# A helical minibinder against a DUF1844 protein

A phenylalanine stands out among the leucines and isoleucines of a mostly helical site on the DUF1844 domain-containing protein of Rhodopirellula bahusiensis. Glutamates border this hydrophobic surface, and an 83-residue minibinder lays two helices across it. Every structure and outcome described here is computed rather than measured.

Target sequence: MEQIEEMGSKITTAFASGKPNDAHGELHEIGHLIECLPELAKKADLSSEQQDTVSEATEALMNAFGELDNTLHGGEEVDVDIVFEKISTQLKTLQPML

Starting binder: SKERLELIKSVRKSQEKIDKKIEELKKNGLDEEKIKEIQAESAKVLIRVLIALIEGTKSSKEIFEILDDFDQAVDEALAAVKN

Predicted complex (target, then binder):
Amino acid sequence: MEQIEEMGSKITTAFASGKPNDAHGELHEIGHLIECLPELAKKADLSSEQQDTVSEATEALMNAFGELDNTLHGGEEVDVDIVFEKISTQLKTLQPML
Amino acid sequence: SKERLELIKSVRKSQEKIDKKIEELKKNGLDEEKIKEIQAESAKVLIRVLIALIEGTKSSKEIFEILDDFDQAVDEALAAVKN
Repeated sequence: MEQIEEMGSKITTAFASGKPNDAHGELHEIGHLIECLPELAKKADLSSEQQDTVSEATEALMNAFGELDNTLHGGEEVDVDIVFEKISTQLKTLQPML
Repeated sequence: SKERLELIKSVRKSQEKIDKKIEELKKNGLDEEKIKEIQAESAKVLIRVLIALIEGTKSSKEIFEILDDFDQAVDEALAAVKN
């Protein structure tokens, strides 16, 4: 819980300090790993239903991180707490499958 | 931060290294059923590491220990097929 808030705080700190490139790099690398989730779920031999859940979670995670990335590129401002709550919800969905 | 970015990049590099070792197992004649078992375990390890990276629940040391433990297990499998 506190570490999730720490991650959100770090992105907020990047905006306040004028160092969005550090947060942008982190968001980009995380996005690449998230995009691998559906293939990893298949390789992990999860059930069809579990793979569908992983695919849905992947899409939601990519949308959430995309909202943060858009803010860094001058897009619409978002409520960071809401975005990280979406992220936390999706991660909790994935945990039981492992 | 720069430390977390390097951690994420290192996880990606570890994934690539493990994938290369699994390909080497295939070349050394490990059967398809065993290859699938190793690939499935590798995928589960990577999903757990990804969750930990996003949640921030594990330190860099803990994440690398997980990856190194699996990498060592794959190395032991490689040594076994070459003998």

Each design adds substitutions to the parent, the best binder so far.

## A43R

A43, in the binder's second helix, lies against target L40, K43 and A44. The thing to know about A43R is that it is predicted to weaken the interaction greatly. No reliable pose emerges, so the new contacts are unknown. A long, charged side chain probably suits this partly hydrophobic spot poorly, especially beside a target lysine. The parent stays.

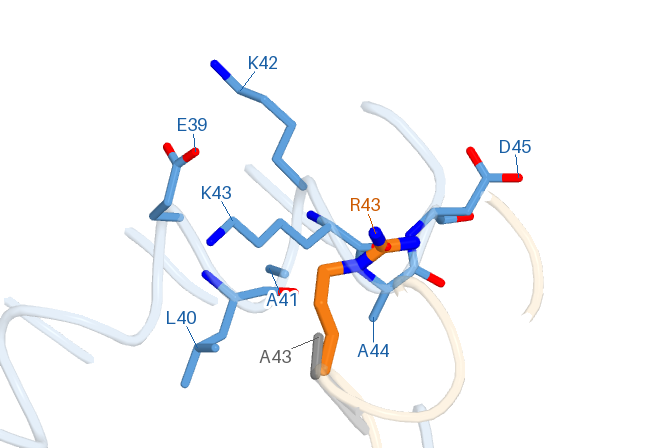
A43R laid onto the parent's pose near target L40, K43 and A44, with the old side chain gray, the new one orange and target residues blue. Dashes in these pictures mark polar contacts in a single prediction; a bond that most other predictions lack is treated as absent in the text.

## I47W + L50G

Binder I47 touches target L37, L40 and L98, while L50 touches target L33 and L37. For the binder carrying I47W + L50G, the modelled association is disfavored relative to the parent, and its placement is uncertain. Tryptophan may crowd the leucines, while glycine removes a hydrophobic side chain and tends to loosen a helix. Either could be responsible, and neither is kept.

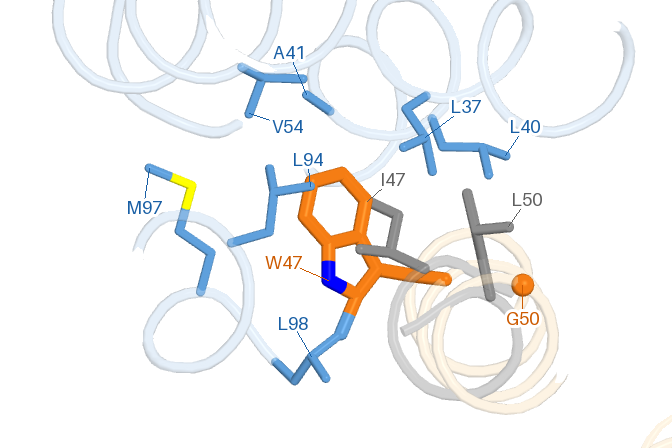
I47W + L50G near target L37, L40 and L98.

## K9E + E55P

Binder K9 rests against target E29, and E55 against target L91. Checked in silico, K9E + E55P looks like a downgrade, with no dependable pose to inspect. Possible causes are repulsion between the new glutamate and target E29, and proline's disruption of helical hydrogen bonding. The parent is retained.

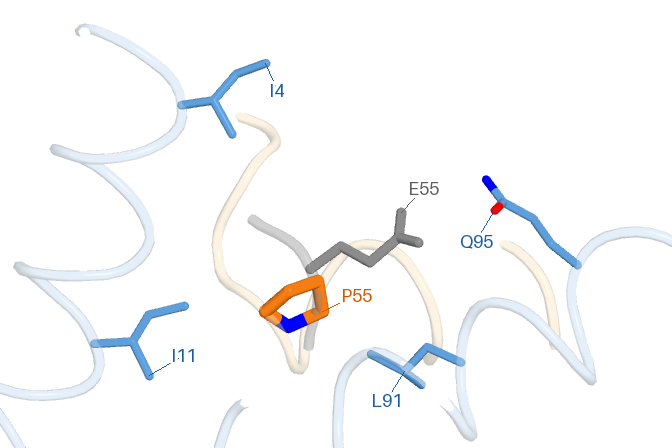
E55P near target L91 and Q95.

## L5E + I51V

Binder L5 meets target G25 and E29, and I51 meets target L91 and Q95. Relative to the parent, L5E + I51V makes the predicted interaction stronger, and this design becomes the parent.

V51 keeps both partners. E5 still touches target G25 but brings its negative charge close to target E29. Elsewhere, binder I8 and V11 gain contact with target L33, and S1 forms a backbone hydrogen bond with target D22, while binder A40 and A43 lose contacts. A small shift in seating may outweigh the repulsion, though neither substitution can be credited alone.

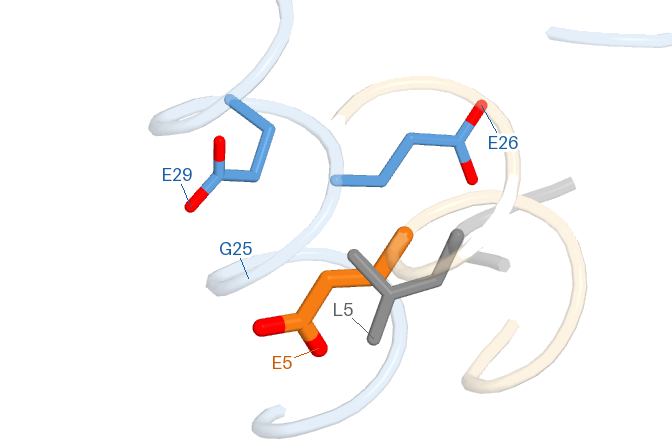
L5E beside target G25, E26 and E29.

## A43L

Binder A43 now only grazes target L40. In the A43L variant, the binder's computed hold on the target is stronger. The leucine reaches target L37, L40 and A41, and binder I8 picks up a contact with target E26. Leucine apparently fills hydrophobic space that alanine leaves open, without the charge that arginine brings. A43L is carried forward.

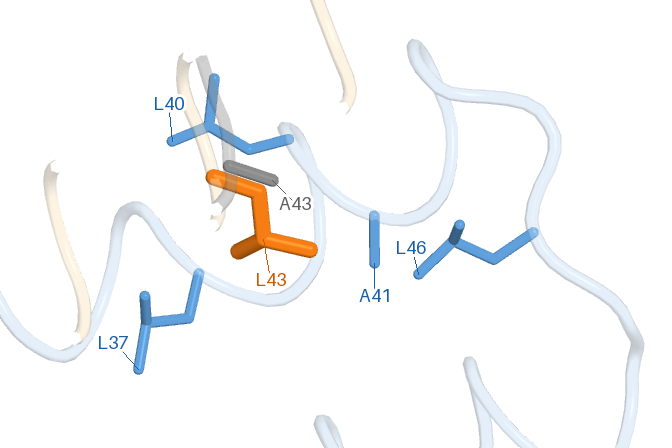
A43L among target L37, L40 and A41.

## R12Y + R48H

Binder R12 forms a salt bridge with target E29 and leans on target L33, whereas R48 has no lasting contact in this parent. With R12Y + R48H, the modelled complex stays about as stable as before. Y12 gives up the salt bridge but touches target L33 and C36, and H48 remains unengaged. Nonpolar contact may compensate for the lost charge pair. The parent is unchanged.

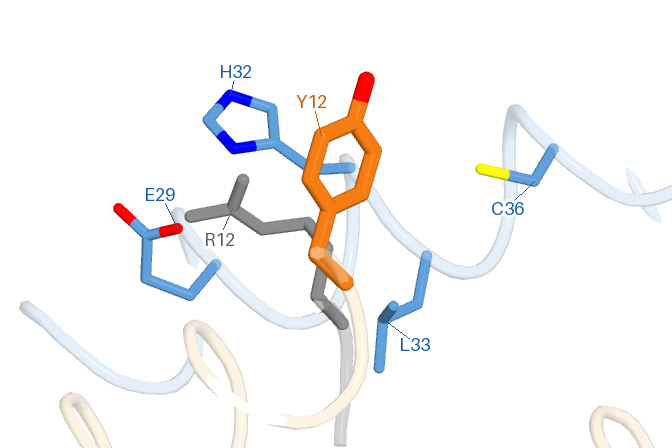
R12Y near target E29, L33 and C36.

## S42Q

Binder S42 makes only marginal contact with target L40. The thing to know about S42Q is that it is predicted to strengthen the interaction. Glutamine is long enough to lie against that leucine, probably through its methylene groups, leaving its amide available to water. It also favors a helix more than serine does. S42Q joins the parent.

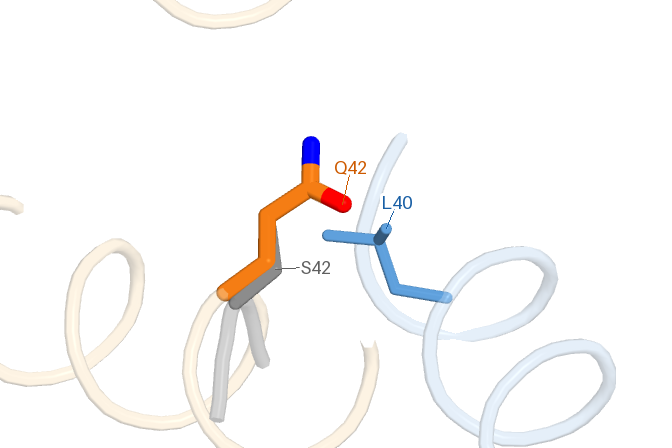
S42Q beside target L40.

## R4K + I8Y + L50F

Binder R4 forms a salt bridge with target E26 and a hydrogen bond to the backbone of target A14. I8 spans target E26, E29, I30 and L33, and L50 sits among target I30, L33, I34 and L37. For the binder carrying R4K + I8Y + L50F, the predicted association is strongly disfavored relative to the parent.

K4 still touches target E26 but loses both polar bonds, while Y8 keeps the same neighbors. F50 trades target L33 and L37 for L61 and L91, and binder R12 and L53 lose hydrophobic contacts. The two rings may disturb a close fit, although the lost bonds could matter too. All three are dropped.

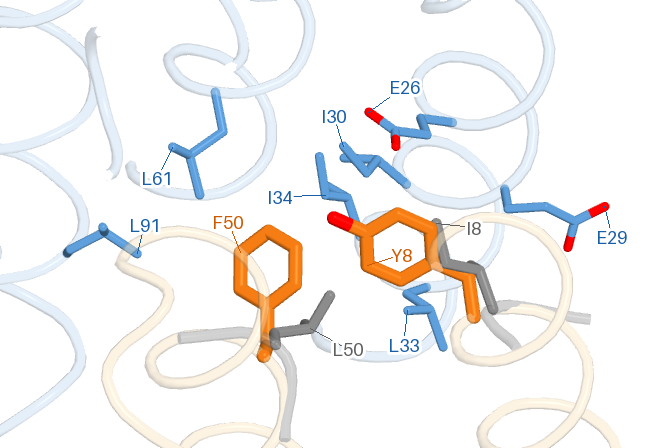
L50F and I8Y near target E26, E29, I30, L33, I34 and L91.

## L43I + K44Y + I54A

Binder L43 contacts target L37, L40 and A41, and K44 contacts target L98. I54 nestles among target I11, F15, I30, F65 and L91. Checked in silico, L43I + K44Y + I54A looks like a large downgrade.

I43 keeps the leucine's partners, Y44 finds no stable contact, and A54 merely brushes target M7 and L91. Emptying the hydrophobic pocket around target F65 is the likeliest cause, but this design does not isolate it. The parent stands.

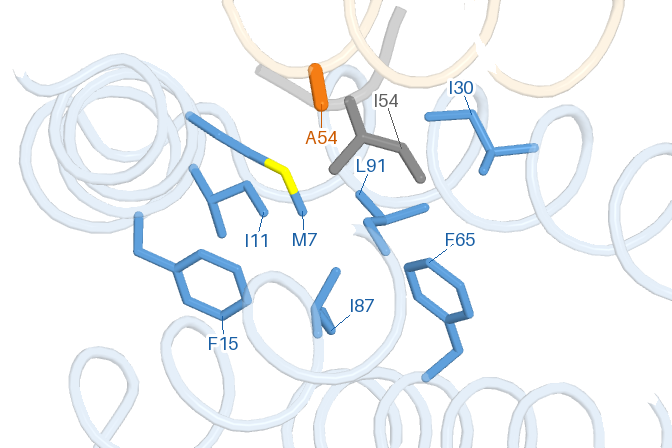
I54A among target I11, F15, I30, F65 and L91.

## S1V + K9A + L46F

Binder S1 hydrogen-bonds to target D22 and E26, K9 touches target E29, and L46 lies on target L37 and L40. Relative to the parent, S1V + K9A + L46F makes the predicted interaction much weaker.

V1 loses the hydrogen bonds and A9 scarcely reaches target E29. F46 adds target L33 and C36, and binder D19 gains a salt bridge with target K43, but binder K36 and Q39 leave target A44. The new contacts may not repay the lost polar ones, or the ring may displace the helix. None is kept.

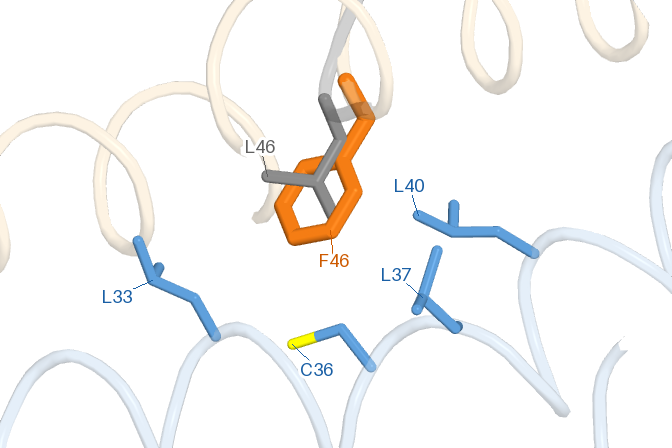
L46F against target L33, C36, L37 and L40.

## K2N + R4E + R48K

Binder K2 has no persistent partner, R4 bonds to target E26 and the A14 backbone, and R48 touches target L98 in this parent. In the K2N + R4E + R48K variant, the binder's modelled hold is stronger, and all three are carried forward.

N2 grazes target E26 and K48 has no regular contact. E4 loses the salt bridge but hydrogen-bonds to the backbone of target K10, touching both K10 and E26. A backbone hydrogen bond to target E26 passes from binder S1 to E5, whose charge now also lies near E26. The start of the helix may be better seated, but the contacts do not clearly explain the gain.

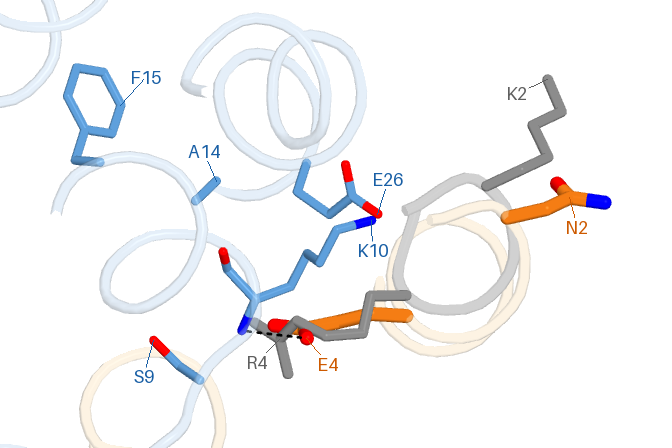
R4E and K2N near target K10, A14 and E26.

## V51W

Binder V51 touches target L91 and Q95. After V51W, the computed complex remains about as stable as before. Tryptophan keeps both partners and adds target K92. The position seems open enough to accept a large ring without rewarding it, and the parent keeps valine.

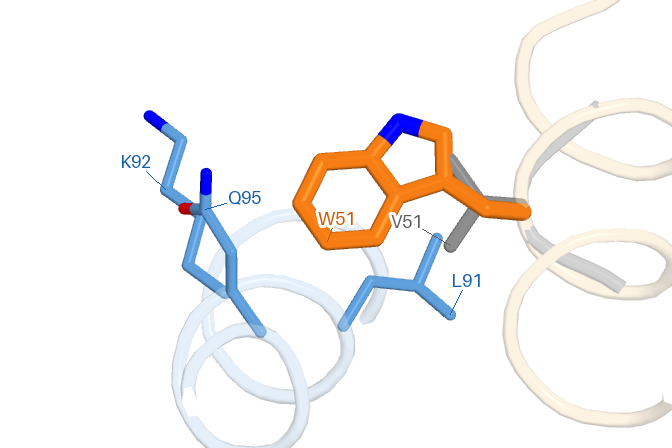
V51W beside target L91, K92 and Q95.

## S1K + E4I

Binder S1 now lightly touches target K10 and E26, while E4 contacts both and hydrogen-bonds to the K10 backbone. The thing to know about S1K + E4I is that it is predicted to weaken the interaction.

K1 only skims target K10, and I4 retains just target E26. Hydrogen bonds from binder E5 to target E26 and from binder I54 to target S9 also disappear, despite a few new contacts elsewhere. Isoleucine's side chain cannot hydrogen-bond, which may unsettle this polar network, though the lysine could contribute. Both are discarded.

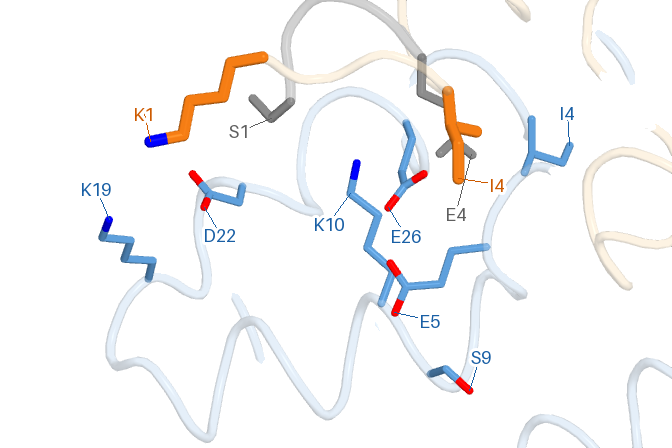
E4I and S1K near target K10, D22 and E26.

## K36N

Binder K36 touches target A44 and forms a salt bridge with target D45. For the binder carrying K36N, the predicted association is on par with the parent's. Asparagine keeps both neighbors without the charge pair. This peripheral salt bridge probably adds little, as is common where water competes for the charges. The parent stays.

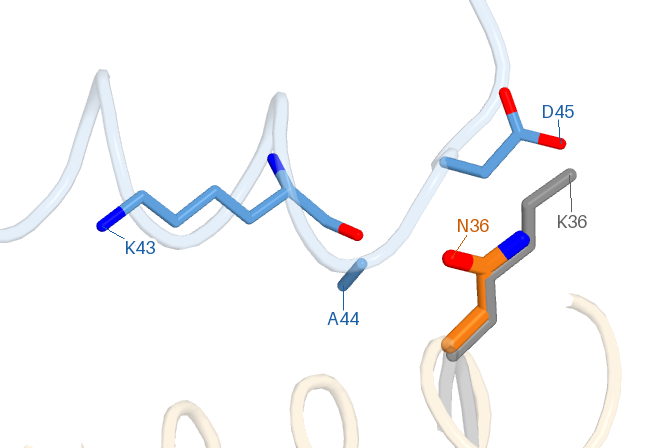
K36N beside target A44 and D45.

## E55Q

Binder E55 lies against target L91. Checked in silico, E55Q looks like a wash. Glutamine makes the same contact, suggesting that the methylene groups common to both residues matter more here than charge. The substitution is not adopted.

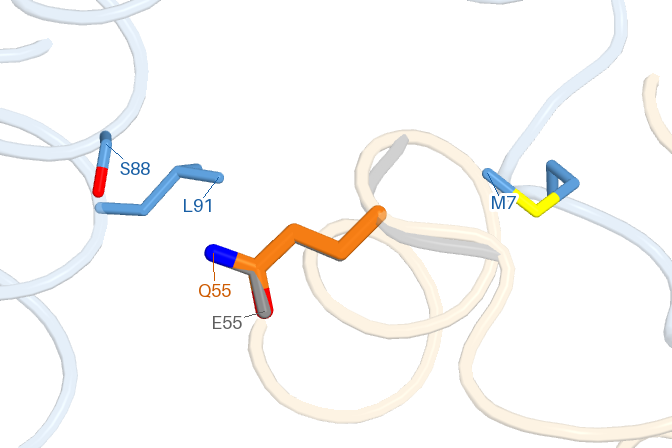
E55Q near target S88 and L91.

## L53G

Binder L53 rests on target I30. Relative to the parent, L53G makes the predicted interaction much weaker. Glycine gains a backbone hydrogen bond with target M7, but the I30 contact is gone, as is the bond from binder I54 to target S9. The leucine probably both covers hydrophobic surface and steadies the helix beside I54. It stays in the parent.

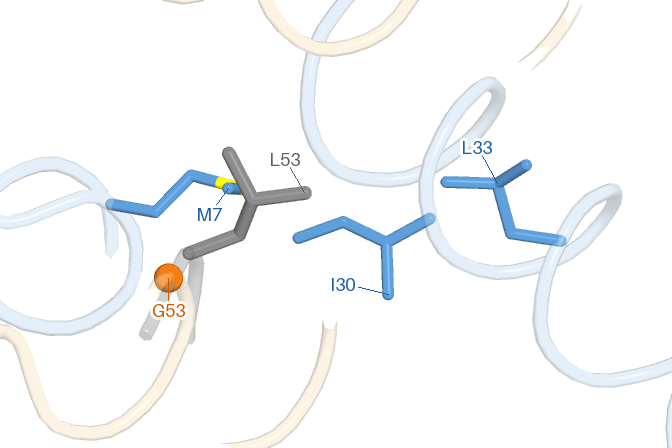
L53G near target M7, I30 and L33.

## K44Q

Binder K44 touches target L98. In the K44Q variant, the binder's computed hold is essentially unchanged. Glutamine preserves that contact and adds a hydrogen bond to the backbone of target M97. An exposed bond like this may simply replace one with water. The parent is retained.

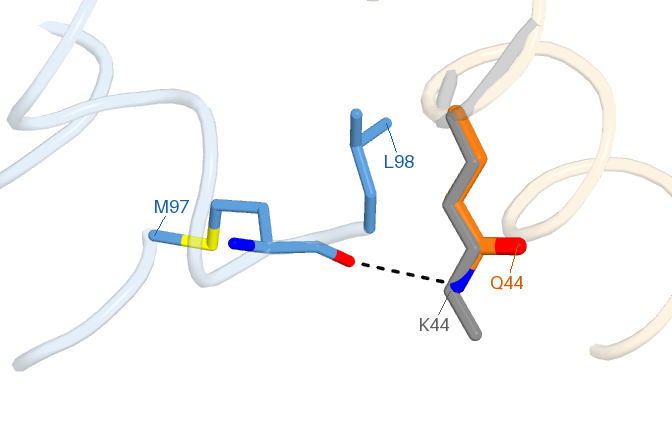
K44Q beside target M97 and L98.

## The resulting binder

The best design carries K2N + R4E + L5E + S42Q + A43L + R48K + I51V. It is predicted to bind far better than the starting binder, and its interface is modelled with confidence.

Final binder: SNEEEELIKSVRKSQEKIDKKIEELKKNGLDEEKIKEIQAEQLKVLIKVLVALIEGTKSSKEIFEILDDFDQAVDEALAAVKN

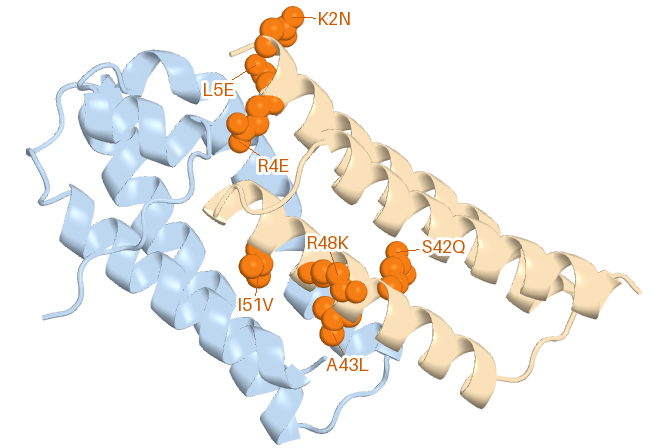
The final complex, with the target pale blue, the binder pale orange and side chains that differ from the start as orange spheres.

## What the predictions favor

The predictions favor an aliphatic face on the binder's second helix. Binder L43, L46, I47, L50, L53 and I54 cover a target surface running from L40 and L37 past L33 and I30 to F65, L91, L94 and L98. Single substitutions give the clearest support, favoring leucine at 43 and 53, and glutamine over serine at 42 beside target L40.

On the first helix, binder I8 and V11 extend the hydrophobic contact to target L33. The favored designs have polar residues at binder positions 4 and 5, with glutamates hydrogen-bonding to target K10 and E26, although this evidence comes from combined substitutions. Binder positions 12, 36, 44, 48, 51 and 55 tolerate some variation, and the salt bridges at 12 and 36 appear dispensable.

The clearest things to avoid are arginine at binder position 43 and glycine at 53. Designs with aromatic rings at 8, 46, 47 or 50, small residues at 50 or 54, proline at 55 or no lysine at 9 also fare poorly in prediction, but always alongside other changes, so each is a caution rather than an established cause.